A tryptophan followed by two glycines, where a strand gives way to a loop, was the landmark of this site on the guanine nucleotide exchange domain of translation elongation factor EF1B beta/delta. The binder was a 118-residue nanobody, numbered here sequentially along its chain. All structures and effects on binding below came from prediction, so read them as educated guesses rather than measurements.

Target: MASANDEKTKKSVILDVKPWDDETDLVEMEKLVRSVEMDGLAWGGPGQLVPLAFGIQKLQIACIIDGDKVSVDDLIETITEQFEDHVQSVELVAINIL

Starting nanobody: QVQLVQSGGGLVQAGGSLRLSCAASVRLTGNYLVGWYRQAPGKQRELVADIFGESTPSYADSGKGRFTISRDNAKNTVYLQMNRLKPEDTAVYYCHAVDLWQPEESAWGQGTQVTVSS

The two are predicted to dock like this:
Amino acid sequence: MASANDEKTKKSVILDVKPWDDETDLVEMEKLVRSVEMDGLAWGGPGQLVPLAFGIQKLQIACIIDGDKVSVDDLIETITEQFEDHVQSVELVAINIL
Amino acid sequence: QVQLVQSGGGLVQAGGSLRLSCAASVRLTGNYLVGWYRQAPGKQRELVADIFGESTPSYADSGKGRFTISRDNAKNTVYLQMNRLKPEDTAVYYCHAVDLWQPEESAWGQGTQVTVSS
């Protein structure tokens, strides 16, 4: 998608979702993250489990947002607060205008 | 590099239907955003519909209710079904695919003419 307009609203977003420990159910954690619904948010295919530290993996997951409707900060806060039993923190890895 | 080959355009009377196809050279996994765009003479290229992952497809107002985007993963093909066509739908239609993990390496199809006569 070539564009002369830098203000296109759709953006790709990659997030790291960190569990509390190596006993956290990562399959359930991804299910919970994907359950977040916001107008202008679309989740991609299954996320990837990436080593974070010895014995602990993080979930790396991609989505598309409409930048006029969804704030990355709000999305991160929603995931962190709603799923405190599984999610220690969420970090933005990459954001690109589509 | 993803290659997209389009088919299915042509001339149709107002009120008619066409189905456009966009076949990809690679598996279009859930990490691909695939969309249909159109460009009428003298106008900017505009989004018509797109589909991403498991999400509900999105549609521009101009085709909402008349156009349906769908995907056949076994054939690596994305379709645009256009019903109740109007002369103002006349344009060159393009498919576009971008891999969210490599968004700088998007690809466009070659384009297909859709002409709707009154």

A script chose the edits, applying each set to the best design so far, which I call the template.

Trial 1 made F52L/S58Y in CDR2. The starting design had no reliable docked pose, so neither old residue had contacts to report. The variant was a keeper, predicted to bind far better, and became the template. Leu52 packed against the target's Ala42, Gly44 and Ile64, while Tyr58 hydrogen-bonded to its Glu7. Leucine may have suited that patch better than a rigid ring, though this pair alone could not assign the credit.

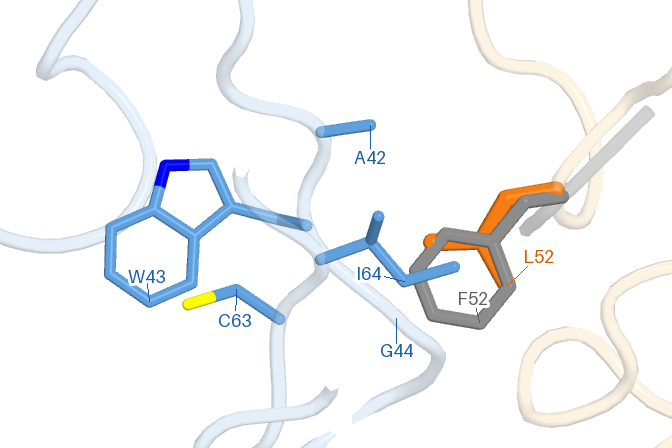
F52L beside target Ala42, Gly44 and Ile64, with the old side chain gray, the new one orange and target residues blue. Only one of the repeated predictions is pictured each time, with dashes for its possible hydrogen bonds; some don't hold up in repeat predictions, and the text doesn't count them.

Trial 2 made L100Y/P103I in CDR3. Leu100 had rested on the target's Ser12, Ala62, Cys63 and Ile64, and Pro103 on its Asn96. With these edits, the nanobody was predicted to be a much looser partner. No dependable pose emerged. Tyrosine might have crowded the strand surface, and losing proline might have slackened the loop.

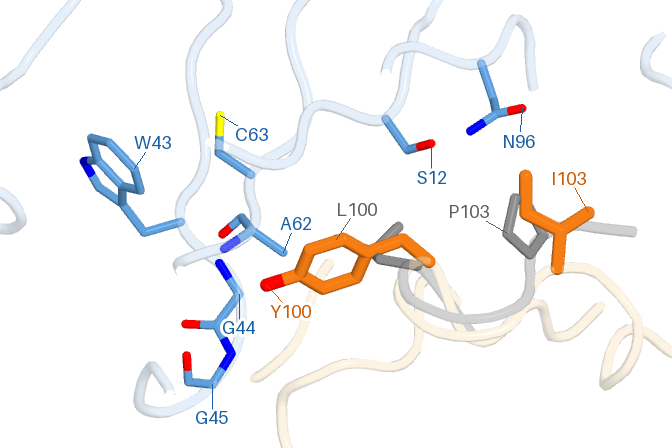
L100Y/P103I overlaid on the template's pose, near target Ser12, Ala62, Cys63 and Asn96.

Trial 3 took G30H/L33I into CDR1, where Gly30 had made a backbone-to-backbone hydrogen bond with target Gly45 and Leu33 had leaned on target Ile64. Predicted association was strongly disfavored relative to the template. The complex could not be placed with confidence. Glycine allows backbone shapes that histidine resists, which may have mattered, as may isoleucine's different branching.

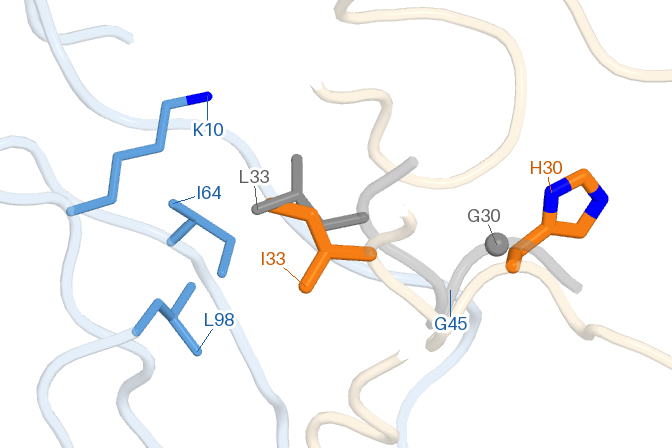
G30H/L33I with target Lys10, Gly45, Ile64 and Leu98.

Trial 4 was N31Y/Y58W. Asn31 had hydrogen-bonded to the backbone of target Gly45, and Tyr58 to target Glu7. After these edits, the binder showed a loss in predicted affinity. Tyr31 lay against the target's Gly45, Pro46 and Ala62 and bonded to the Pro46 backbone, while Trp58 only grazed its Lys10. The binder's Trp101 gained target Gln48, but Leu100 lost target Cys63. The added packing apparently did not repay what was displaced.

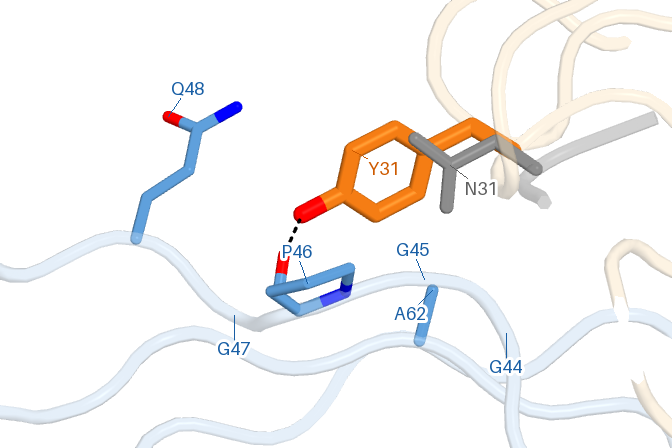
N31Y beside the target stretch from Gly44 to Gln48, and Ala62.

Trial 5 combined Y58L/P103I, replacing the residues that met target Glu7 and Asn96, respectively. As a result, computed affinity decreased. Leu58 merely brushed the target's Lys10, and Ile103 skimmed its Ser12, Asn96 and Leu98. Definite contacts had become glancing ones, a plausible cause that could not be pinned on either edit.

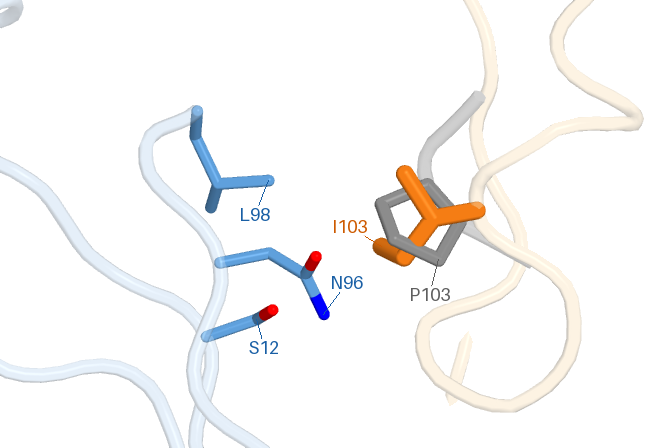
P103I with target Ser12, Asn96 and Leu98.

Trial 6 was L52F/E54D. Leu52 had covered the target's Ala42, Gly44 and Ile64, whereas Glu54 had no lasting contact. In short, predicted binding went sharply downward. Phe52 kept the same partners and added target Trp43, and Asp54 stayed unengaged, so the contacts did not explain the fall. The poorly docked starting design also had Phe52, which cast suspicion on the ring.

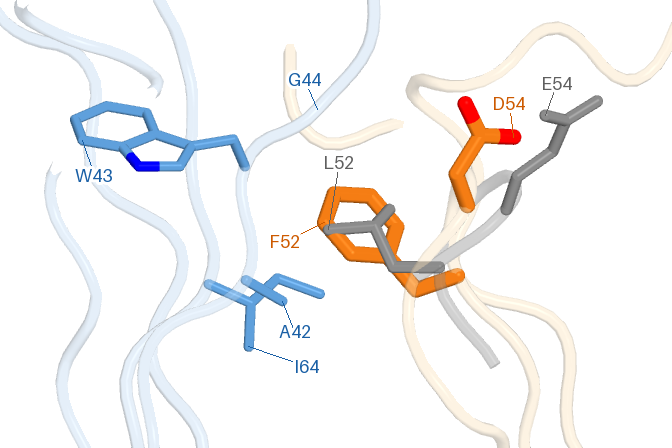
L52F/E54D near target Ala42, Trp43, Gly44 and Ile64.

Trial 7 paired N31S/L100D, changing the asparagine bonded to target Gly45 and the leucine on the target's Ala62 to Ile64 strand. This variant was one to drop, predicted to bind far worse. It had no trustworthy pose. Burying a carboxylate against a largely nonpolar surface was probably costly, and serine may have been too short to reach the loop.

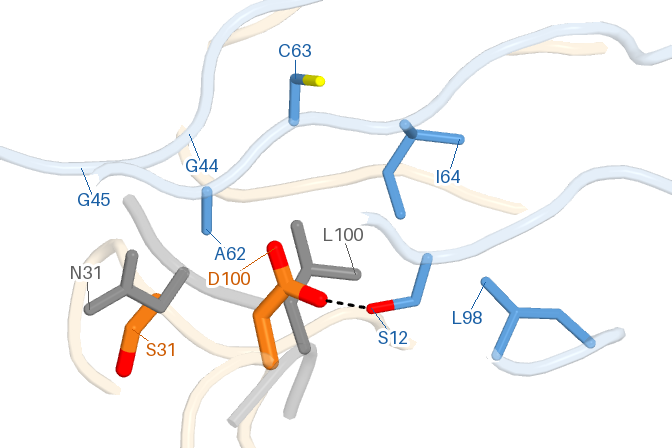
N31S/L100D with target Gly45, Ala62, Cys63 and Ile64.

Trial 8 made T56S/Y58S. Thr56 had no consistent partner, and Tyr58 had its bond to target Glu7. With these edits, the target was expected to find an essentially unchanged partner, and the template stayed. Ser56 remained free, while Ser58 hydrogen-bonded to target Lys10. Since the original serine served about as well as tyrosine, F52L had probably supplied most of the gain in trial 1.

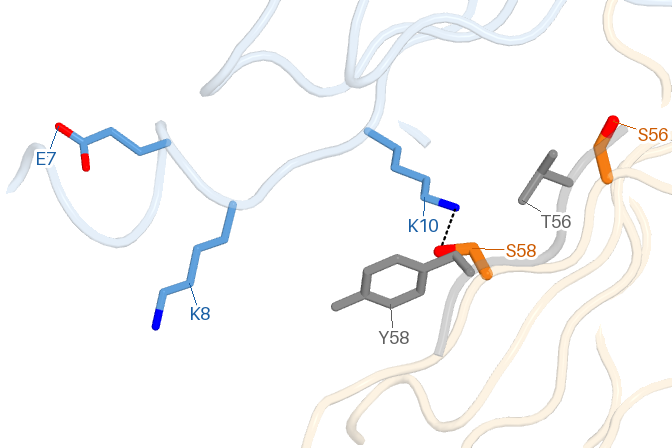
T56S/Y58S with target Glu7, Lys8 and Lys10.

Trial 9 was V98Q/P103L. The binder's Val98 had lightly touched the target's Leu98, and Pro103 had sat on target Asn96. For the binder carrying this pair, modelled association was heavily disfavored. Gln98 made the same faint contact, Leu103 packed on target Ser12 and Asn96, and Leu100 lost target Cys63. That hinted at a disturbed CDR3, though the contact changes seemed small for such a drop.

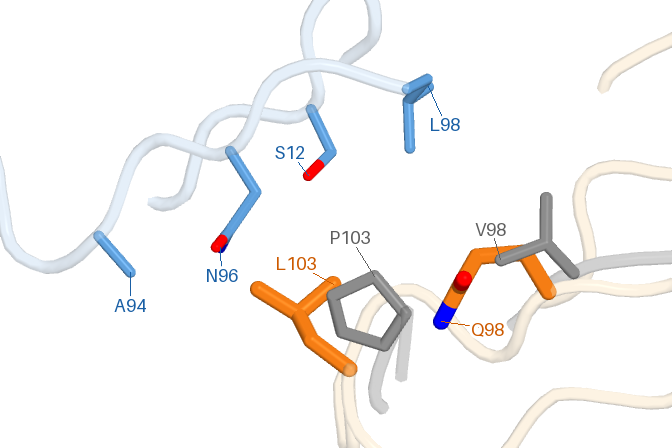
V98Q/P103L with target Ser12, Ala94, Asn96 and Leu98.

Trial 10 made L52W/W101S. Leu52 had occupied the patch by target Gly44, and Trp101 had spread over the target's Ile14, Gln60, Ile61 and Ala62. Afterward, the binder showed a large loss in predicted affinity. No convincing pose remained. Serine could hardly replace the indole's broad surface, and tryptophan may have been too bulky at 52.

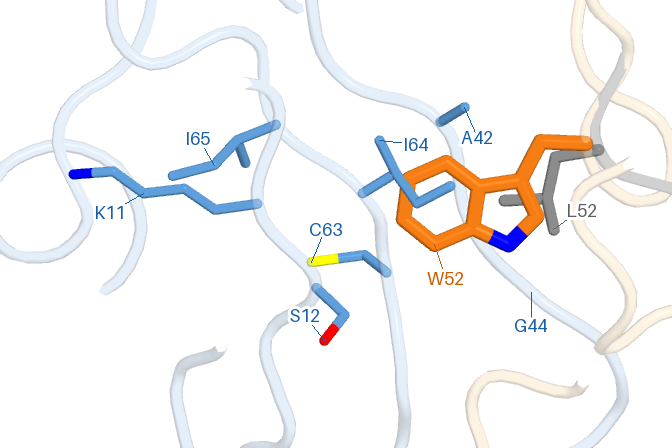
L52W overlaid on the template's pose, near target Ala42, Gly44 and Ile64.

Trial 11 tried L52V/L100K, altering two leucines that shared target Ile64. As a result, expected affinity decreased steeply. Docking was uncertain. Valine may have fallen short of its patch, while lysine would have brought a charge onto a mostly nonpolar strand.

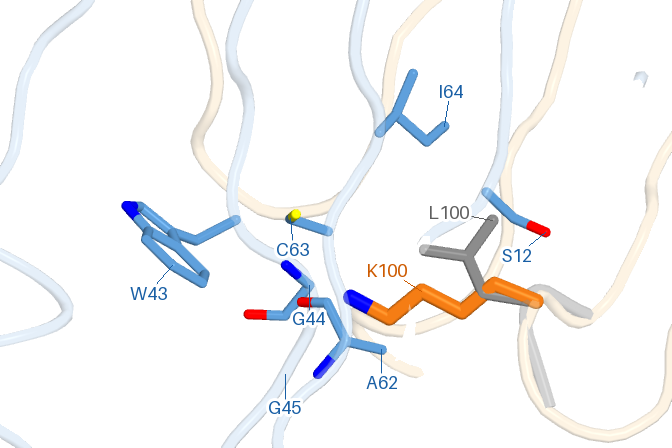
L100K overlaid on the template's pose, near target Ser12, Ala62, Cys63 and Ile64.

Trial 12 was N31Y/Y58H, at the residues hydrogen-bonded to target Gly45 and Glu7. The predicted direction for binding was downward, by a wide margin. No pose was well supported. Tyr31 had docked in trial 4 alongside Trp58, so the combination seemed to matter, but no contacts were available to show why.

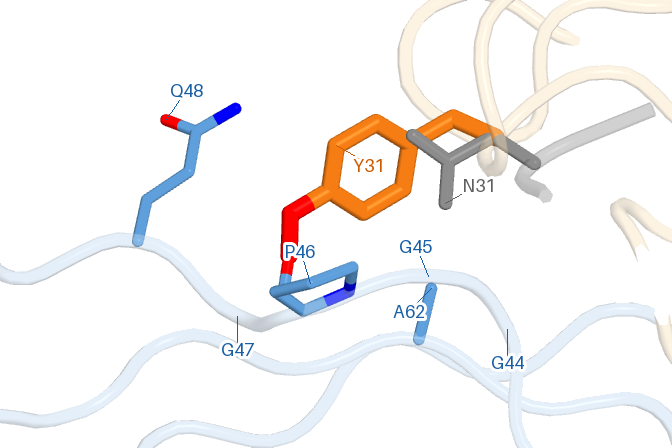
N31Y with target Gly44, Gly45, Pro46 and Gln48.

Trial 13 made N31F/W101M. Asn31 had held the target's Gly45 backbone, and Trp101 had covered the area around its Ile14 and Ile61. The variant was a discard, computed to bind much worse. It found no credible pose. Phenylalanine's side chain could not supply the hydrogen bond, and flexible methionine was probably a poor substitute for a flat ring.

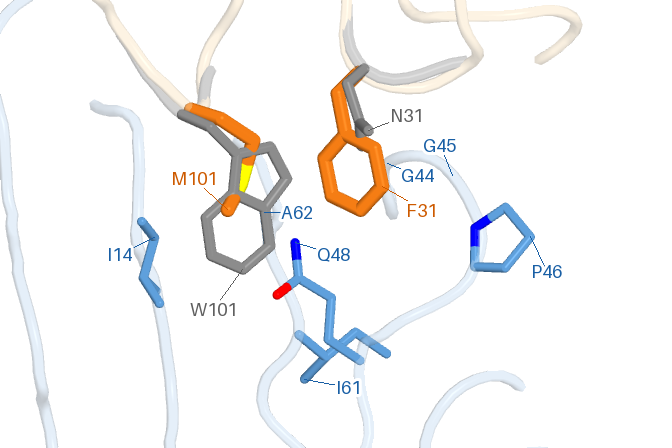
N31F/W101M overlaid on the template's pose, near target Ile14, Gly45, Ile61 and Ala62.

Trial 14 was L33F/V98L. Leu33 had packed on target Ile64, and Val98 had just reached the target's Leu98. Built in, these edits were predicted to make a looser partner. Phe33 kept Ile64, and both new side chains packed on the target's Leu98. The binder's Tyr58 and Trp101 picked up target Lys10 and Gln48, respectively, but Gly30 lost its bond to target Gly45. The extra bulk may have nudged CDR1 away from that loop.

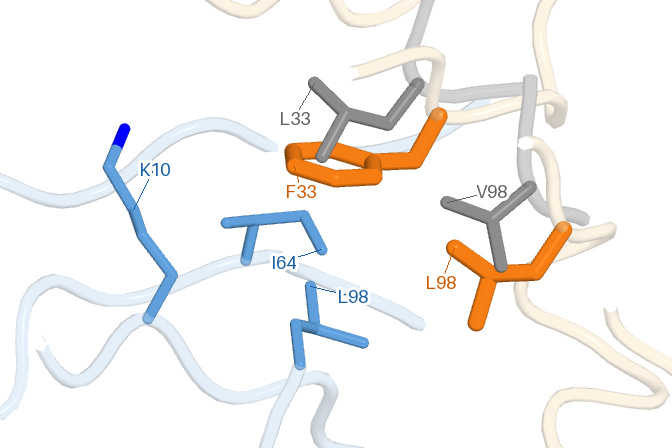
L33F/V98L with the target's Lys10, Ile64 and Leu98.

Trial 15 made L33T/S55V, where Leu33 had met target Ile64 and Ser55 had grazed target Ala42. For this binder, predicted association was much less favorable than for the template. Its placement was unresolved. Shorter, more polar threonine probably covered Ile64 poorly, although Val55 could also have contributed.

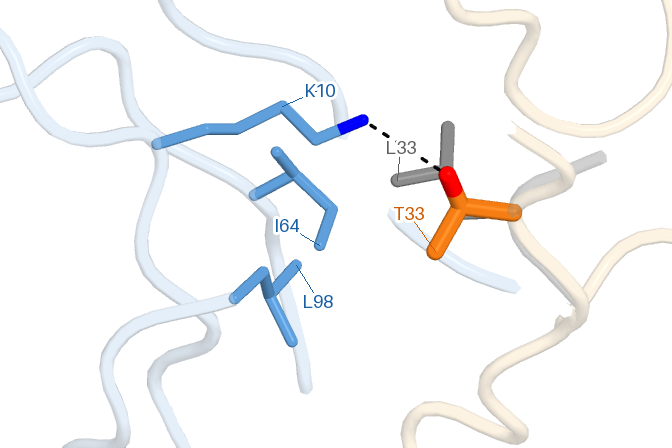
L33T with target Lys10, Ile64 and Leu98.

Trial 16 tried L100N/P103I, replacing the leucine on target Ala62 to Ile64 and the proline on target Asn96. After the edits, modelled affinity fell far below the template's. There was no reliable pose. Ile103 had allowed docking in trial 5, which pointed toward the polar amide at 100 as the greater problem.

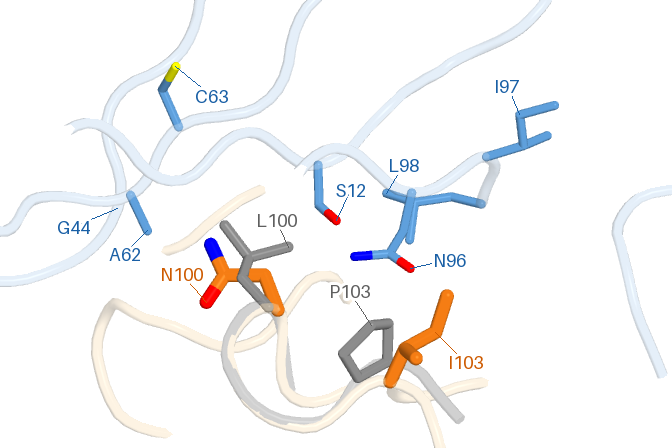
L100N/P103I overlaid on the template's pose, near target Ser12, Ala62, Cys63 and Asn96.

Trial 17 made L52I/L100M, at the leucines spanning the target's Ala42, Gly44 and Ile64 and its Ser12, Ala62, Cys63 and Ile64, respectively. As a result, predicted affinity decreased. Ile52 let go of Ala42 and Met100 of Ser12, while the other contacts persisted. Staying nonpolar seemed to preserve the pose, but shape apparently mattered too.

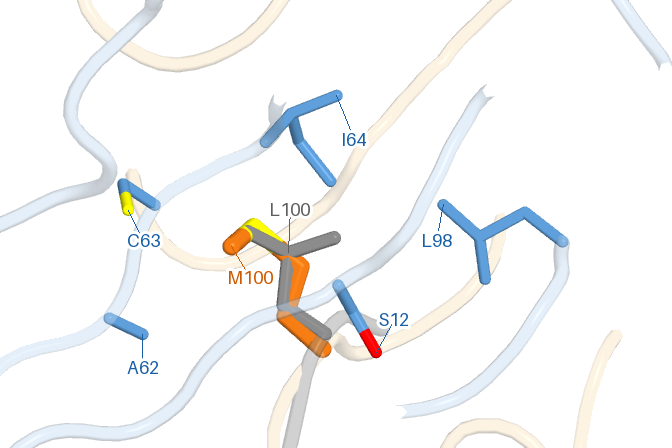
L100M with target Ser12, Ala62, Cys63 and Ile64.

Trial 18 was Y58W/L100Y. Tyr58 had bonded to target Glu7, and Leu100 had lain on the strand around target Cys63. Computed binding headed steeply downward. The pose shifted, with Tyr100 packing on the target's Gly44, Ala62 and Ile64 and bonding to its Gly45 backbone. The binder's Trp58 and Leu47 met target Lys10, and Trp101 met target Gln48, but Gly30 and Asn31 both lost their bonds to Gly45. The tyrosine appeared to have taken CDR1's place at the loop.

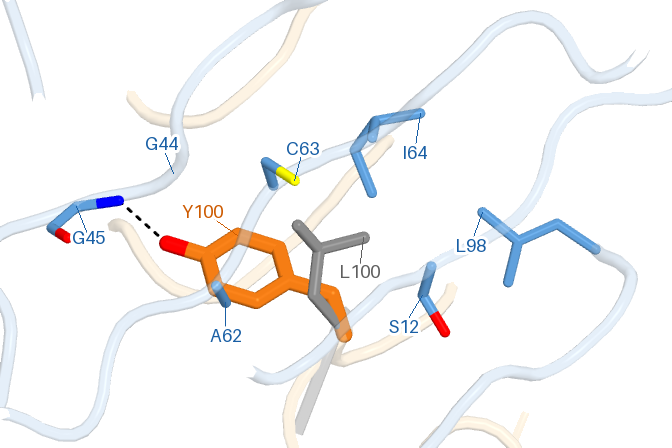
L100Y with target Gly44, Gly45, Ala62 and Ile64.

Trial 19 made Y58D/L100I, again replacing the tyrosine at target Glu7 and the leucine on target Ser12 and Ala62 to Ile64. This variant was a keeper, predicted to bind far better, and became the template. Asp58 packed against target Lys10 and formed a salt bridge with it, while Ile100 retained Ala62, Cys63 and Ile64 without Ser12. Charge pairing was a likely contributor, but isoleucine may also have fitted better, and neither edit was tested alone.

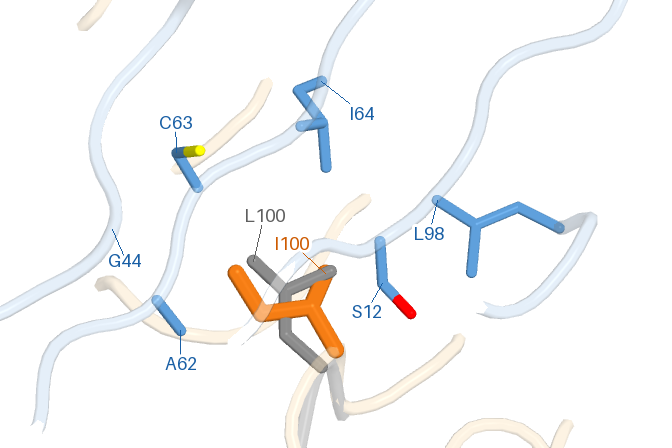
L100I with target Ser12, Ala62, Cys63 and Ile64.

That design was the best overall. It carried F52L/Y58D/L100I from the two accepted trials, amounting to F52L/S58D/L100I relative to the start, and had a confidently modelled interface and far better predicted binding.

Final nanobody: QVQLVQSGGGLVQAGGSLRLSCAASVRLTGNYLVGWYRQAPGKQRELVADILGESTPDYADSGKGRFTISRDNAKNTVYLQMNRLKPEDTAVYYCHAVDIWQPEESAWGQGTQVTVSS

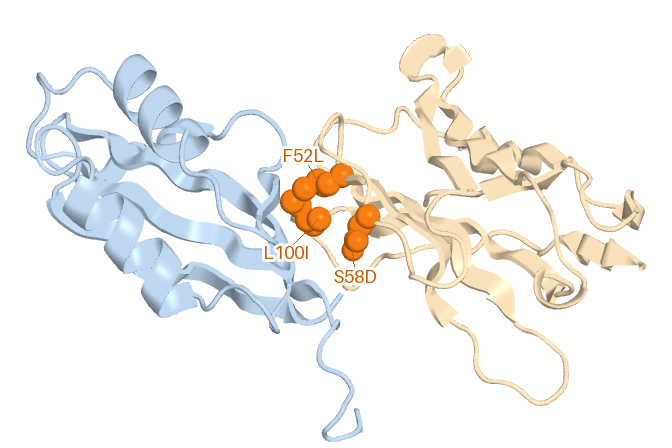
The final complex, with the target pale blue, the binder pale orange and side chains that differ from the start as orange spheres.

For this target, the predictions favored medium-sized aliphatic side chains around its Ile64: the binder's Leu33, Leu52 (also covering Ala42 and Gly44) and Ile100 (also covering Ala62 and Cys63). Beside these, they favored the broad ring of Trp101 over the target's Ile14 and Gln60 to Ala62, with Pro103 on target Asn96 and Val98 on target Leu98. The preferred polar contacts were the binder's Gly30 and Asn31 bonding to the target's Gly45 backbone, and its acidic Asp50 and Asp58 pairing with target Lys10.

The predictions argued against charged, polar or aromatic residues at binder position 100, rings at 31 or 52, replacing Trp101 or Pro103, and added bulk that cost the bonds to target Gly45. Because edits always came in pairs, these were patterns across variants rather than verdicts on single residues. Extra contacts often accompanied weaker predicted binding, so the modelling favored preserving a close fit over simply touching more of the target.